# Nanobody mutations against a Rothia transcriptional regulator

The target is a helix-turn-helix transcriptional regulator from Rothia: MPRKGTGKANRFSELLNEEIKVLMTRQSQTLVSMEEQTGISRNRLSKSVYNSESPLNTNELDQLCKALGAKPSEVVRRAERALQYESFALAAYRSDEPKGADEIFE

The starting nanobody, numbered sequentially like the target: EVQLVESGGGLVQAGGSLRLSCAASGSISPIYGEGWYRQAPGKQRVVVASIFTRDRTIYSNSVKGRFTISRDNAKNTVYLQMNSLKPEDTAVYYCWLLDFDENSYWGQGTQVTVSS

Computed backbone of the complex, before any changes:
């Protein structure tokens, strides 16, 4: 039986995929080079990191971080902070006196 | 360094439309989010609309259904289409940009005035 897919990426997973994509771009890594270093197929990397159609799993995150010289903890932390910026922007306009941009963008 | 330049502001009658543009130039890191804030006289600057990666958009309740934010990645430009304008929309509109290095940038602002 073919393996069941991991499902659609939620917003946190999209942001985590984006952090990995940014690292790849900065290091001039291609899908081919990342497949060679990690063993994760180009199709899988395209569907997760590049197109965010599905989330990375923890094994894949570990292998990608090792290949990119990054700490998984830092990648996760950055994705969490990005999500916080979105949540704060949404919450700010729902208050009686919206907090100014300075609380998000100082 | 990134520079943001707003354009498209002006005077318009209530019920009318305007389209604001914000062009980004310079050494641009990967962009996490862009958007528009506005500041009415004597009030704090408040969010109007934001667009984040994967086209996630967020609108303030006061503009939902009337304003649309969009992005042209080839031109590094974000737009705000403002329809059904009301006098309450009168403000200086500022664009902003947040990159993946957590640097934030603001434009100089463009005046929008909606007459009754």
């Amino acid at each position: 039986m073919p393996r069941k897919g991991t499902g659609k990426a939620n917003r946190f997973s999209e942001l985590l995929n984006e952090e990995i994509k940014v690292l790849m771009t900065r290091q001039s890594q291609t899908l081919v080079s990342m497949e060679e270093q990690t063993g994760i197929s180009r199709n899988r990397l395209s569907k997760s990191v590049y197109n965010s159609e599905s989330p990375l799993n923890t094994n894949e995150l570990d292998q990608l971080c090792k290949a990119l010289g990054a700490k998984p903890s830092e990648v996760v932390r950055r994705a969490e902070r990005a999500l916080q910026y979105e949540s704060f922007a949404l919450a700010a306009y729902r208050s009686d006196e919206p907090k100014g941009a300075d609380e998000i963008f100082e | 360094e990134v520079q943001l330049v707003e354009s498209g502001g002006g005077l318009v009658q209530a019920g009318g439309s305007l389209r604001l543009s914000c062009a980004a130039s310079g050494s641009i890191s990967p962009i996490y989010g862009e958007g528009w804030y506005r500041q009415a006289p004597g009030k704090q600057r408040v969010v109007v609309a934001s667009i984040f990666t994967r086209d996630r958009t967020i609108y303030s309740n006061s503009v939902k259904g009337r304003f649309t934010i969009s992005r042209d990645n080839a031109k590094n430009t974000v737009y705000l289409q403002m329809n059904s304008l009301k006098p309450e929309d009168t403000a200086v509109y500022y664009c902003w940009l947040l990159d993946f290095d957590e640097n934030s940038y603001w434009g100089q602002g463009t005046q929008v005035t909606v007459s009754s």

All structures here are predicted, and all binding outcomes are computed from their interfaces rather than measured.

## Arg56→Asn + Tyr59→Ile + Leu98→Asp

The binder's Arg56 lies against target Arg11, Tyr59 grazes target Tyr93, and Leu98 packs against target Tyr85. How does this mutant compare with the start, the initial running best?

Computed binding goes down sharply, and no reliable pose emerges. Aspartate may be a poor replacement for leucine against an aromatic ring.

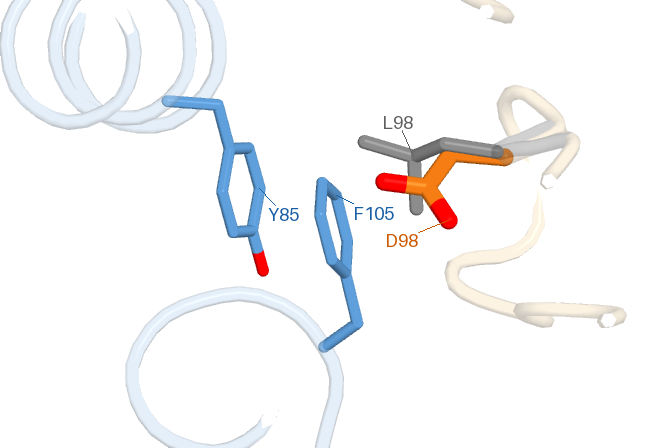
Leu98→Asp overlaid on the earlier pose near target Tyr85, with the old side chain gray, the new orange and target residues blue. Dashes in these pictures mark polar contacts in a single prediction; only those that persist from model to model count as bonds in the text.

## Arg54→Trp + Ile58→Gln

Binder Arg54 forms a salt bridge with target Glu18 and hydrogen-bonds to the backbone of target Tyr50, while Ile58 touches target Leu90. What does replacing both do?

It is predicted to weaken binding greatly, leaving the pose uncertain. Tryptophan's bulk or glutamine's polarity could be responsible.

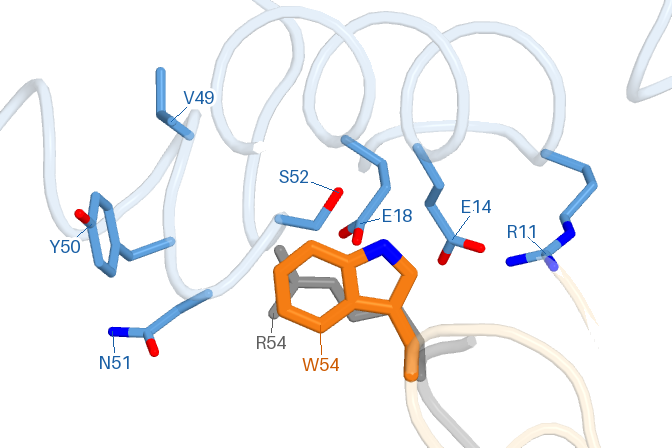
Arg54→Trp near target Glu18 and Tyr50.

## Ile58→Val + Glu102→Tyr

Binder Ile58 contacts target Leu90, and Glu102 pairs with target Arg81. What happens with valine and tyrosine?

Computed binding hardly changes, so the start stays. Val58 touches target Leu90 and Tyr93. Tyr102 packs against target Arg81 and hydrogen-bonds to the target's Arg78 backbone, perhaps offsetting the lost salt bridge.

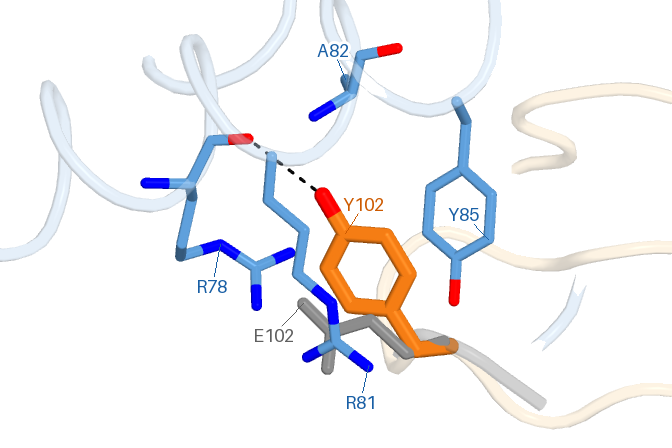
Glu102→Tyr near target Arg78 and Arg81.

## Thr53→Asp + Tyr59→Leu + Phe100→Leu

Binder Thr53 hydrogen-bonds to target Arg11 and touches Glu18. Tyr59 skims target Tyr93, and Phe100 covers target Glu18, Glu19 and Val22. How does this mutant fare?

It is predicted to destabilize the complex severely, with no dependable pose. Target Glu18 may repel Asp53, and leucine offers less packing surface than phenylalanine.

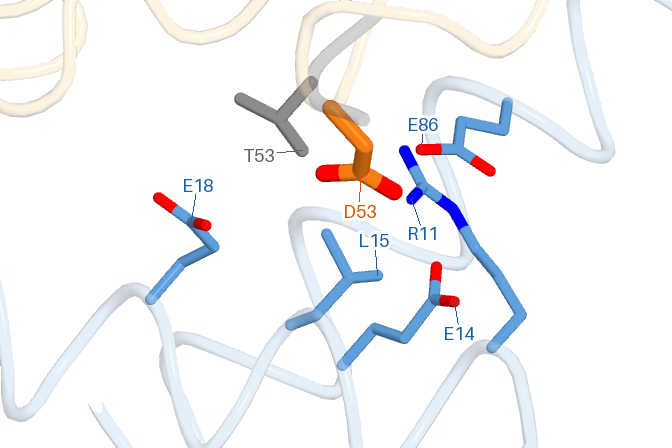
Thr53→Asp overlaid on the earlier pose near target Arg11 and Glu18.

## Arg54→Lys + Trp96→Met

Binder Arg54 engages target Glu18 and Tyr50, while Trp96 rests on target Phe105. Can lysine and methionine stand in?

The pair is predicted to impair binding. In a shifted pose, Lys54 only brushes the target and Met96 has no stable contact. Positive charge alone apparently cannot reproduce arginine's interactions.

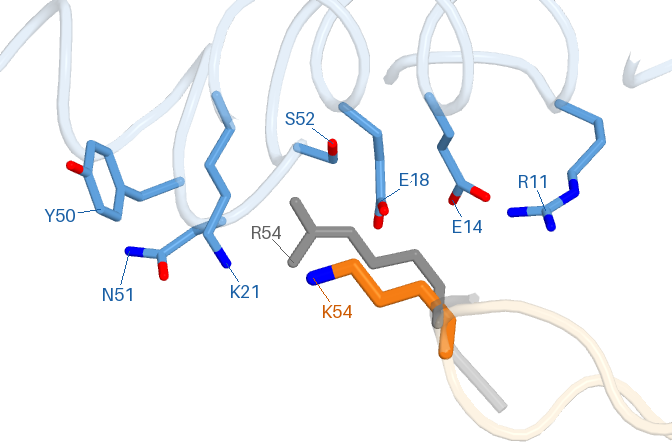
Arg54→Lys near target Glu18 and Tyr50.

## Tyr32→Asp + Arg56→Asn

Binder Tyr32 packs against target Leu15, Ala82 and Glu86, hydrogen-bonding to the last two. Arg56 adjoins target Arg11. What do smaller polar residues do?

Computed binding goes far down, and the pose is unresolved. Asp32 would remove a well-packed ring and put negative charge beside target Glu86, a plausible cause.

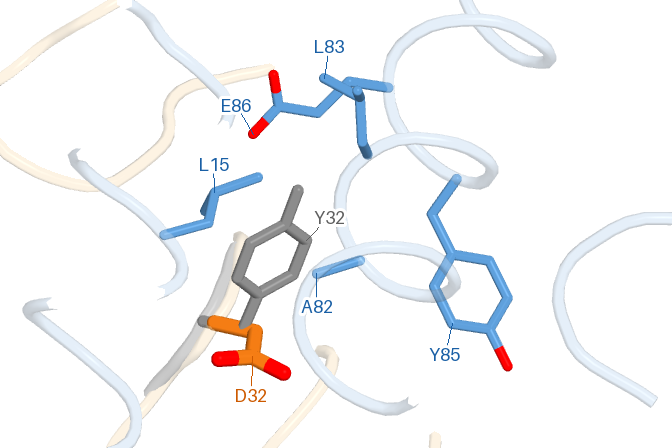
Tyr32→Asp overlaid on the earlier pose near target Leu15, Ala82 and Glu86.

## Arg54→Gly + Glu102→Ala + Asn103→Arg + Ser104→Leu

Binder Arg54 and Glu102 pair with target Glu18 and Arg81, respectively. Asn103 has no steady partner, and Ser104 grazes target Phe105. What follows from changing all four?

The mutant is predicted to weaken binding and cannot be placed reliably. Losing two salt bridges with little to replace them may explain this.

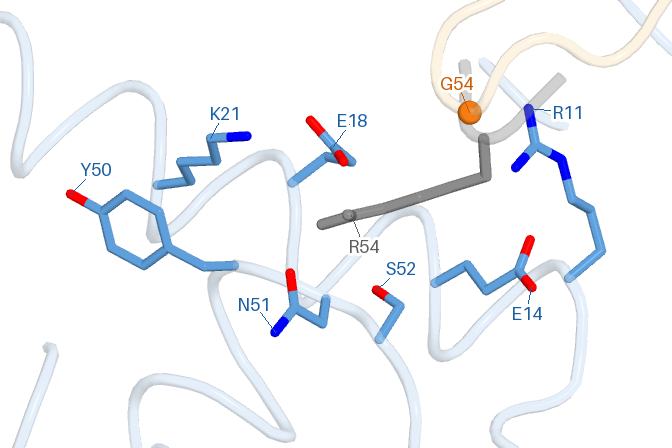
Arg54→Gly near target Glu18 and Tyr50.

## Pro30→Ile + Ser104→Glu

Binder Pro30 rests on target Val22, and Ser104 just reaches target Phe105. Which way does this pair move the prediction?

Computed binding goes up, making this the running best. The pose shifts, and Ile30 spans target Val22 and Thr25, while Glu104 has no steady contact. Broader hydrophobic packing probably helps, though neither mutation is tested alone.

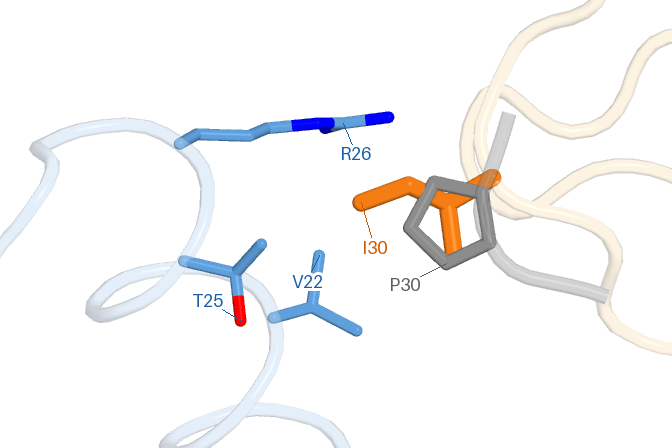
Pro30→Ile near target Val22 and Thr25.

## Phe52→Tyr + Thr53→Ser

Binder Phe52 packs against target Glu86 and Ala89, and Thr53 meets target Arg11 and Glu18. Does adding a hydroxyl and removing a methyl matter?

Together they are predicted to impair binding. Tyr52 trades target Ala89 for Tyr85, while Ser53 keeps threonine's partners. The contacts offer no clear explanation.

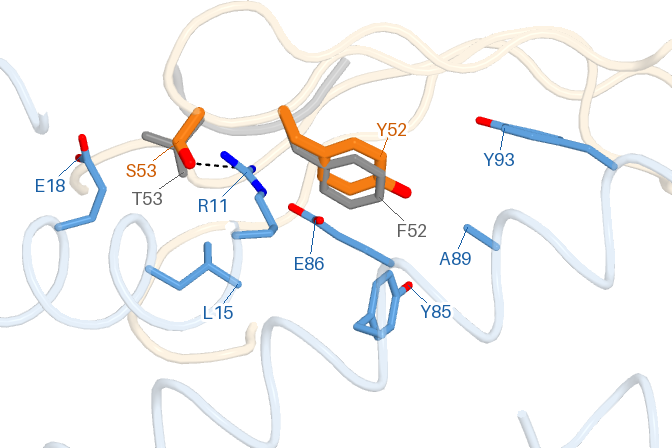
Phe52→Tyr + Thr53→Ser near target Glu18, Glu86 and Ala89.

## Ile30→Val + Tyr32→Pro + Ile58→Pro + Leu98→Met

On the target, the binder's Ile30 touches Val22 and Thr25, its Tyr32 touches Leu15, Ala82 and Glu86, its Ile58 touches Leu90, and its Leu98 touches Tyr85. How does the mutant compare?

It is predicted to destabilize the complex greatly, and no convincing pose remains. The prolines remove packing surface and may distort the binder's backbone.

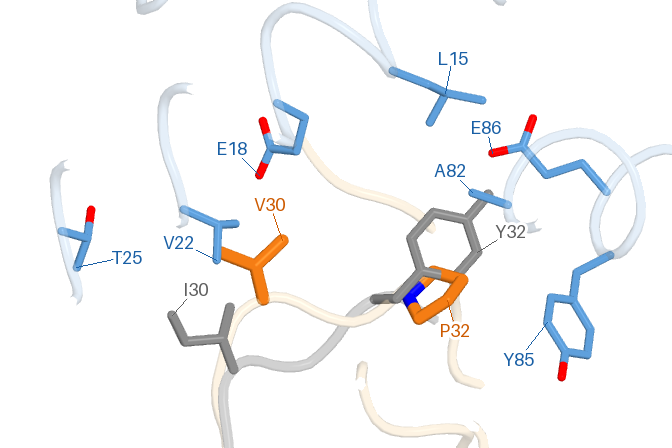
Tyr32→Pro + Ile30→Val overlaid on the earlier pose near target Val22, Ala82 and Glu86.

## Arg54→Glu + Arg56→Tyr + Ile58→Lys + Leu98→Tyr

Binder Arg54 pairs with target Glu18, and Arg56 now pairs with target Glu86 beside Arg11. Ile58 and Leu98 touch target Leu90 and Tyr85, respectively. What is the net effect?

Computed binding goes down as the pose shifts. Tyr56 packs against target Arg11 and Glu86, Tyr98 keeps target Tyr85, and Lys58 leaves target Leu90. Glu54 pairs with target Lys21 but sits near Glu18, whose repulsion may outweigh the gain.

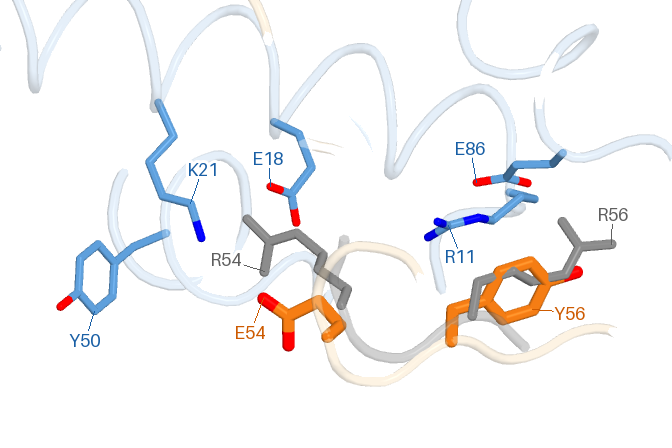
Arg54→Glu + Arg56→Tyr near target Arg11, Glu18 and Lys21, with the old binder overlaid on the new pose.

## Tyr32→Phe + Arg54→Leu + Arg56→Tyr

Binder Tyr32 hydrogen-bonds to target Ala82 and Glu86. Arg54 and Arg56 pair with target Glu18 and Glu86 but lie near its positive Lys21 and Arg11. What do less polar residues do?

They are predicted to strengthen binding, and the mutant becomes the running best. In a shifted pose, Phe32 packs against target Ala82 and Glu86, Leu54 against target Glu14 and Glu18, and Tyr56 against target Arg11 and Glu86. Neutral side chains may suit this mixed-charge surface by packing without repulsion.

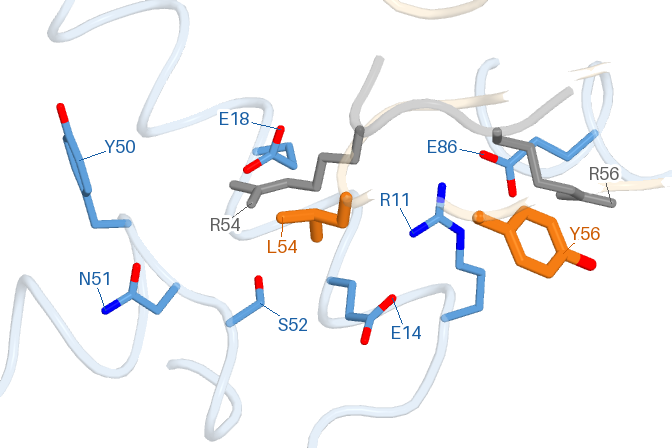
Arg54→Leu + Arg56→Tyr near target Arg11, Glu14, Glu18 and Glu86.

## Ser29→Gly + Glu34→Met + Phe100→Tyr + Asp101→Glu

Binder Ser29 and Glu34 lack steady contacts. Phe100 covers target Glu18, Glu19 and Val22, and Asp101 pairs with target Arg26. How does this combination fare?

It is predicted to improve binding and takes over as the running best. The pose shifts: Tyr100 keeps target Glu19 and Val22, Glu101 only grazes target Arg26, and Gly29 and Met34 remain without partners. Binder Glu102 gains a hydrogen bond to target Tyr85, but the contacts do not fully explain the gain.

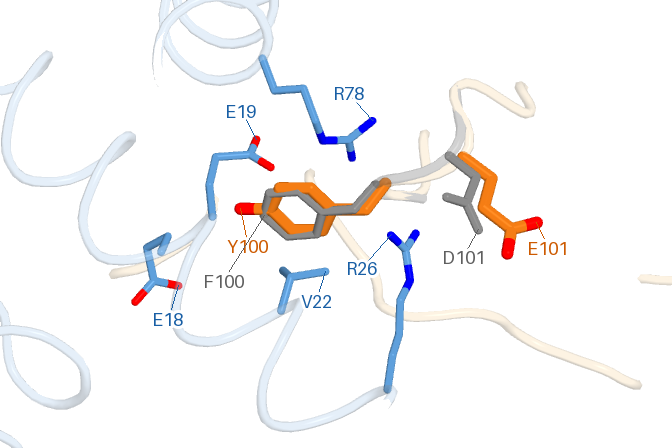
Phe100→Tyr + Asp101→Glu near target Glu19, Val22 and Arg26.

## Phe32→Trp + Leu54→Glu

Binder Phe32 now sits among target Leu15, Ala82 and Glu86, and Leu54 lies against target Glu14 and Glu18. What do a larger ring and an acid bring?

Computed binding goes down steeply, with no trustworthy pose. Tryptophan may be too large, and Glu54 would face two like charges.

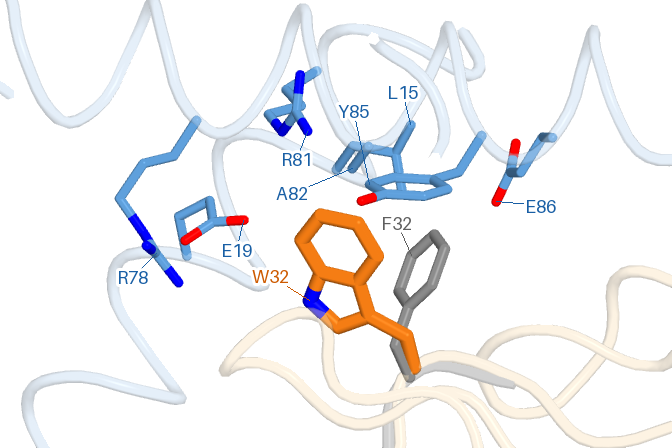
Phe32→Trp overlaid on the earlier pose near target Leu15, Ala82 and Glu86.

## Phe32→Tyr + Tyr56→Phe + Glu102→Arg

Binder Phe32 touches target Leu15, Ala82 and Glu86, Tyr56 touches target Arg11 and Glu86, and Glu102 engages target Arg81 and Tyr85. What comes of two ring swaps and a charge reversal?

Predicted binding is about the same, and the running best stays. Tyr32 regains its hydrogen bonds, Phe56 keeps tyrosine's partners, and Arg102 moves to target Glu106. The rings seem to matter more than their hydroxyls, although opposing effects could cancel.

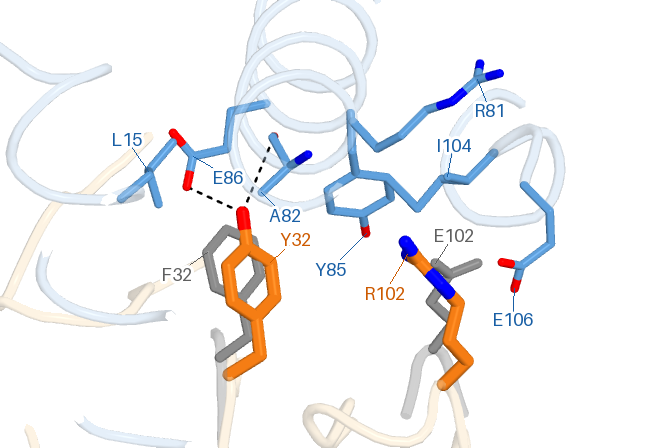
Phe32→Tyr + Glu102→Arg near target Arg81, Glu86 and Glu106.

## Thr53→Tyr + Tyr100→Phe + Glu102→Lys

Binder Thr53 hydrogen-bonds to target Arg11 and Glu18, Tyr100 covers target Glu19 and Val22, and Glu102 pairs with target Arg81. Where does this mutant land?

It is predicted to impair binding severely, and its pose is uncertain. Earlier designs accommodate Phe100 and a positive residue at 102, so crowding by Tyr53 is the likeliest cause.

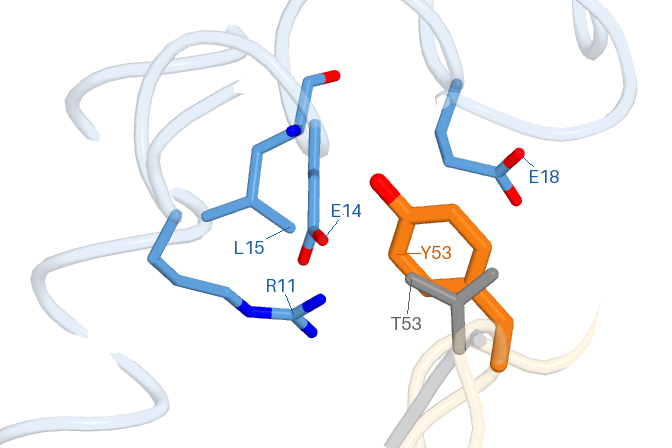
Thr53→Tyr overlaid on the earlier pose near target Arg11 and Glu18.

## Leu54→Lys + Tyr56→Asp + Glu102→Gly

Binder Leu54 touches target Glu14 and Glu18, Tyr56 touches target Arg11 and Glu86, and Glu102 engages target Arg81 and Tyr85. What do two new charges and a glycine do?

Computed binding goes far down. The nanobody docks differently, pairing Lys54 with target Glu14 and Asp56 with target Arg94, while Gly102 skims target Tyr85. The new salt bridges apparently cannot replace the lost contacts.

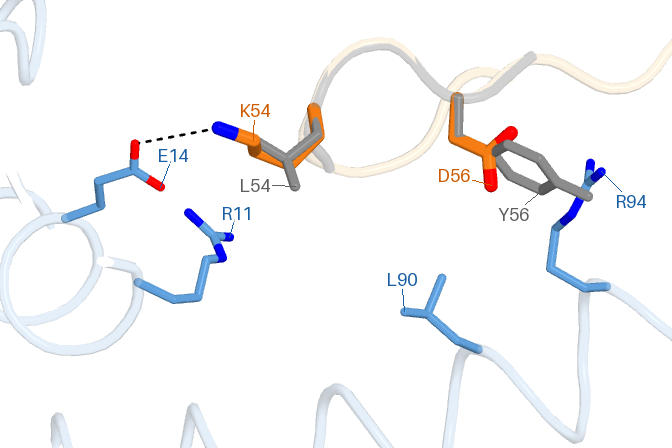
Leu54→Lys + Tyr56→Asp near target Glu14 and Arg94, with the old binder overlaid on the new pose.

## Thr53→Leu + Tyr56→His + Trp96→Asp + Glu102→Gln

On the target, the binder's Thr53 contacts Arg11 and Glu18, its Tyr56 contacts Arg11 and Glu86, its Trp96 grazes Arg94, and its Glu102 engages Arg81 and Tyr85. What results?

The mutant is predicted to weaken binding greatly and has no reliable pose. Leu53 lacks threonine's hydrogen-bonding hydroxyl, one of several possible causes.

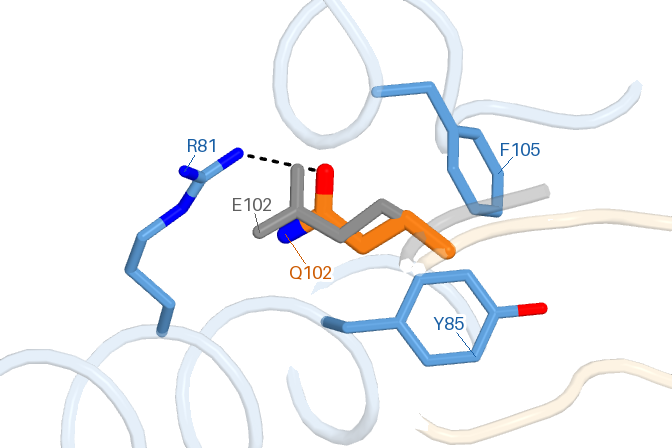
Glu102→Gln near target Arg81 and Tyr85.

## Ser50→Ile + Tyr56→Ile + Leu98→Asp

Binder Ser50 brushes target Ala89, Tyr56 packs against target Arg11 and Glu86, and Leu98 rests on target Tyr85. How does this trio compare?

It is predicted to destabilize the complex markedly. In a different pose, Ile50 meets target Tyr85, Ile56 meets target Glu18, and Asp98 bonds to target Arg81 and Tyr85. Losing the original packing at 56 and 98 probably costs more than these contacts return.

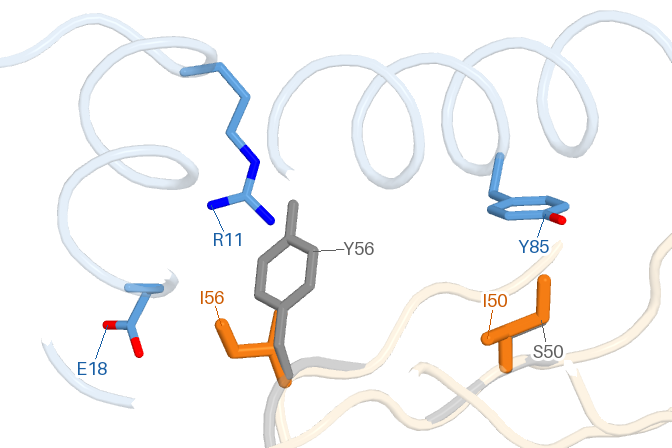
Tyr56→Ile + Ser50→Ile near target Glu18 and Tyr85, with the old binder overlaid on the new pose.

## The overall best and what the target favors

The best design carries Ser29→Gly + Pro30→Ile + Tyr32→Phe + Glu34→Met + Arg54→Leu + Arg56→Tyr + Phe100→Tyr + Asp101→Glu + Ser104→Glu. Its computed binding is far above the start's, with moderate confidence in the modelled interface.

Its sequence is: EVQLVESGGGLVQAGGSLRLSCAASGSIGIIFGMGWYRQAPGKQRVVVASIFTLDYTIYSNSVKGRFTISRDNAKNTVYLQMNSLKPEDTAVYYCWLLDYEENEYWGQGTQVTVSS

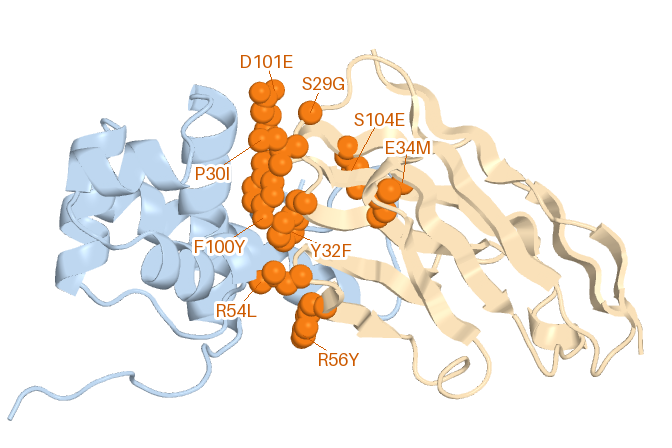
The final complex, target pale blue and binder pale orange, with side chains that differ from the start as orange spheres.

The predictions favor neutral packing across two helical stretches of the target, Arg11 to Thr25 and Arg78 to Leu90. On the binder, that means phenylalanine or tyrosine at 32, 56 and 100, Phe52, and aliphatic residues at 30, 54, 58 and 98. Small, polar Thr53 hydrogen-bonds to target Glu18. Binder Glu102 pairs with target Arg81 but appears replaceable, while Tyr37, Glu104 and Trp106 meet the target's loop residue Arg94.

Because the mutations come in groups, individual effects remain inferences. The predictions argue against acids at binder positions 32, 53, 54, 56 and 98, tryptophan at 32 or 54, bulk at 53, and proline at 32 or 58.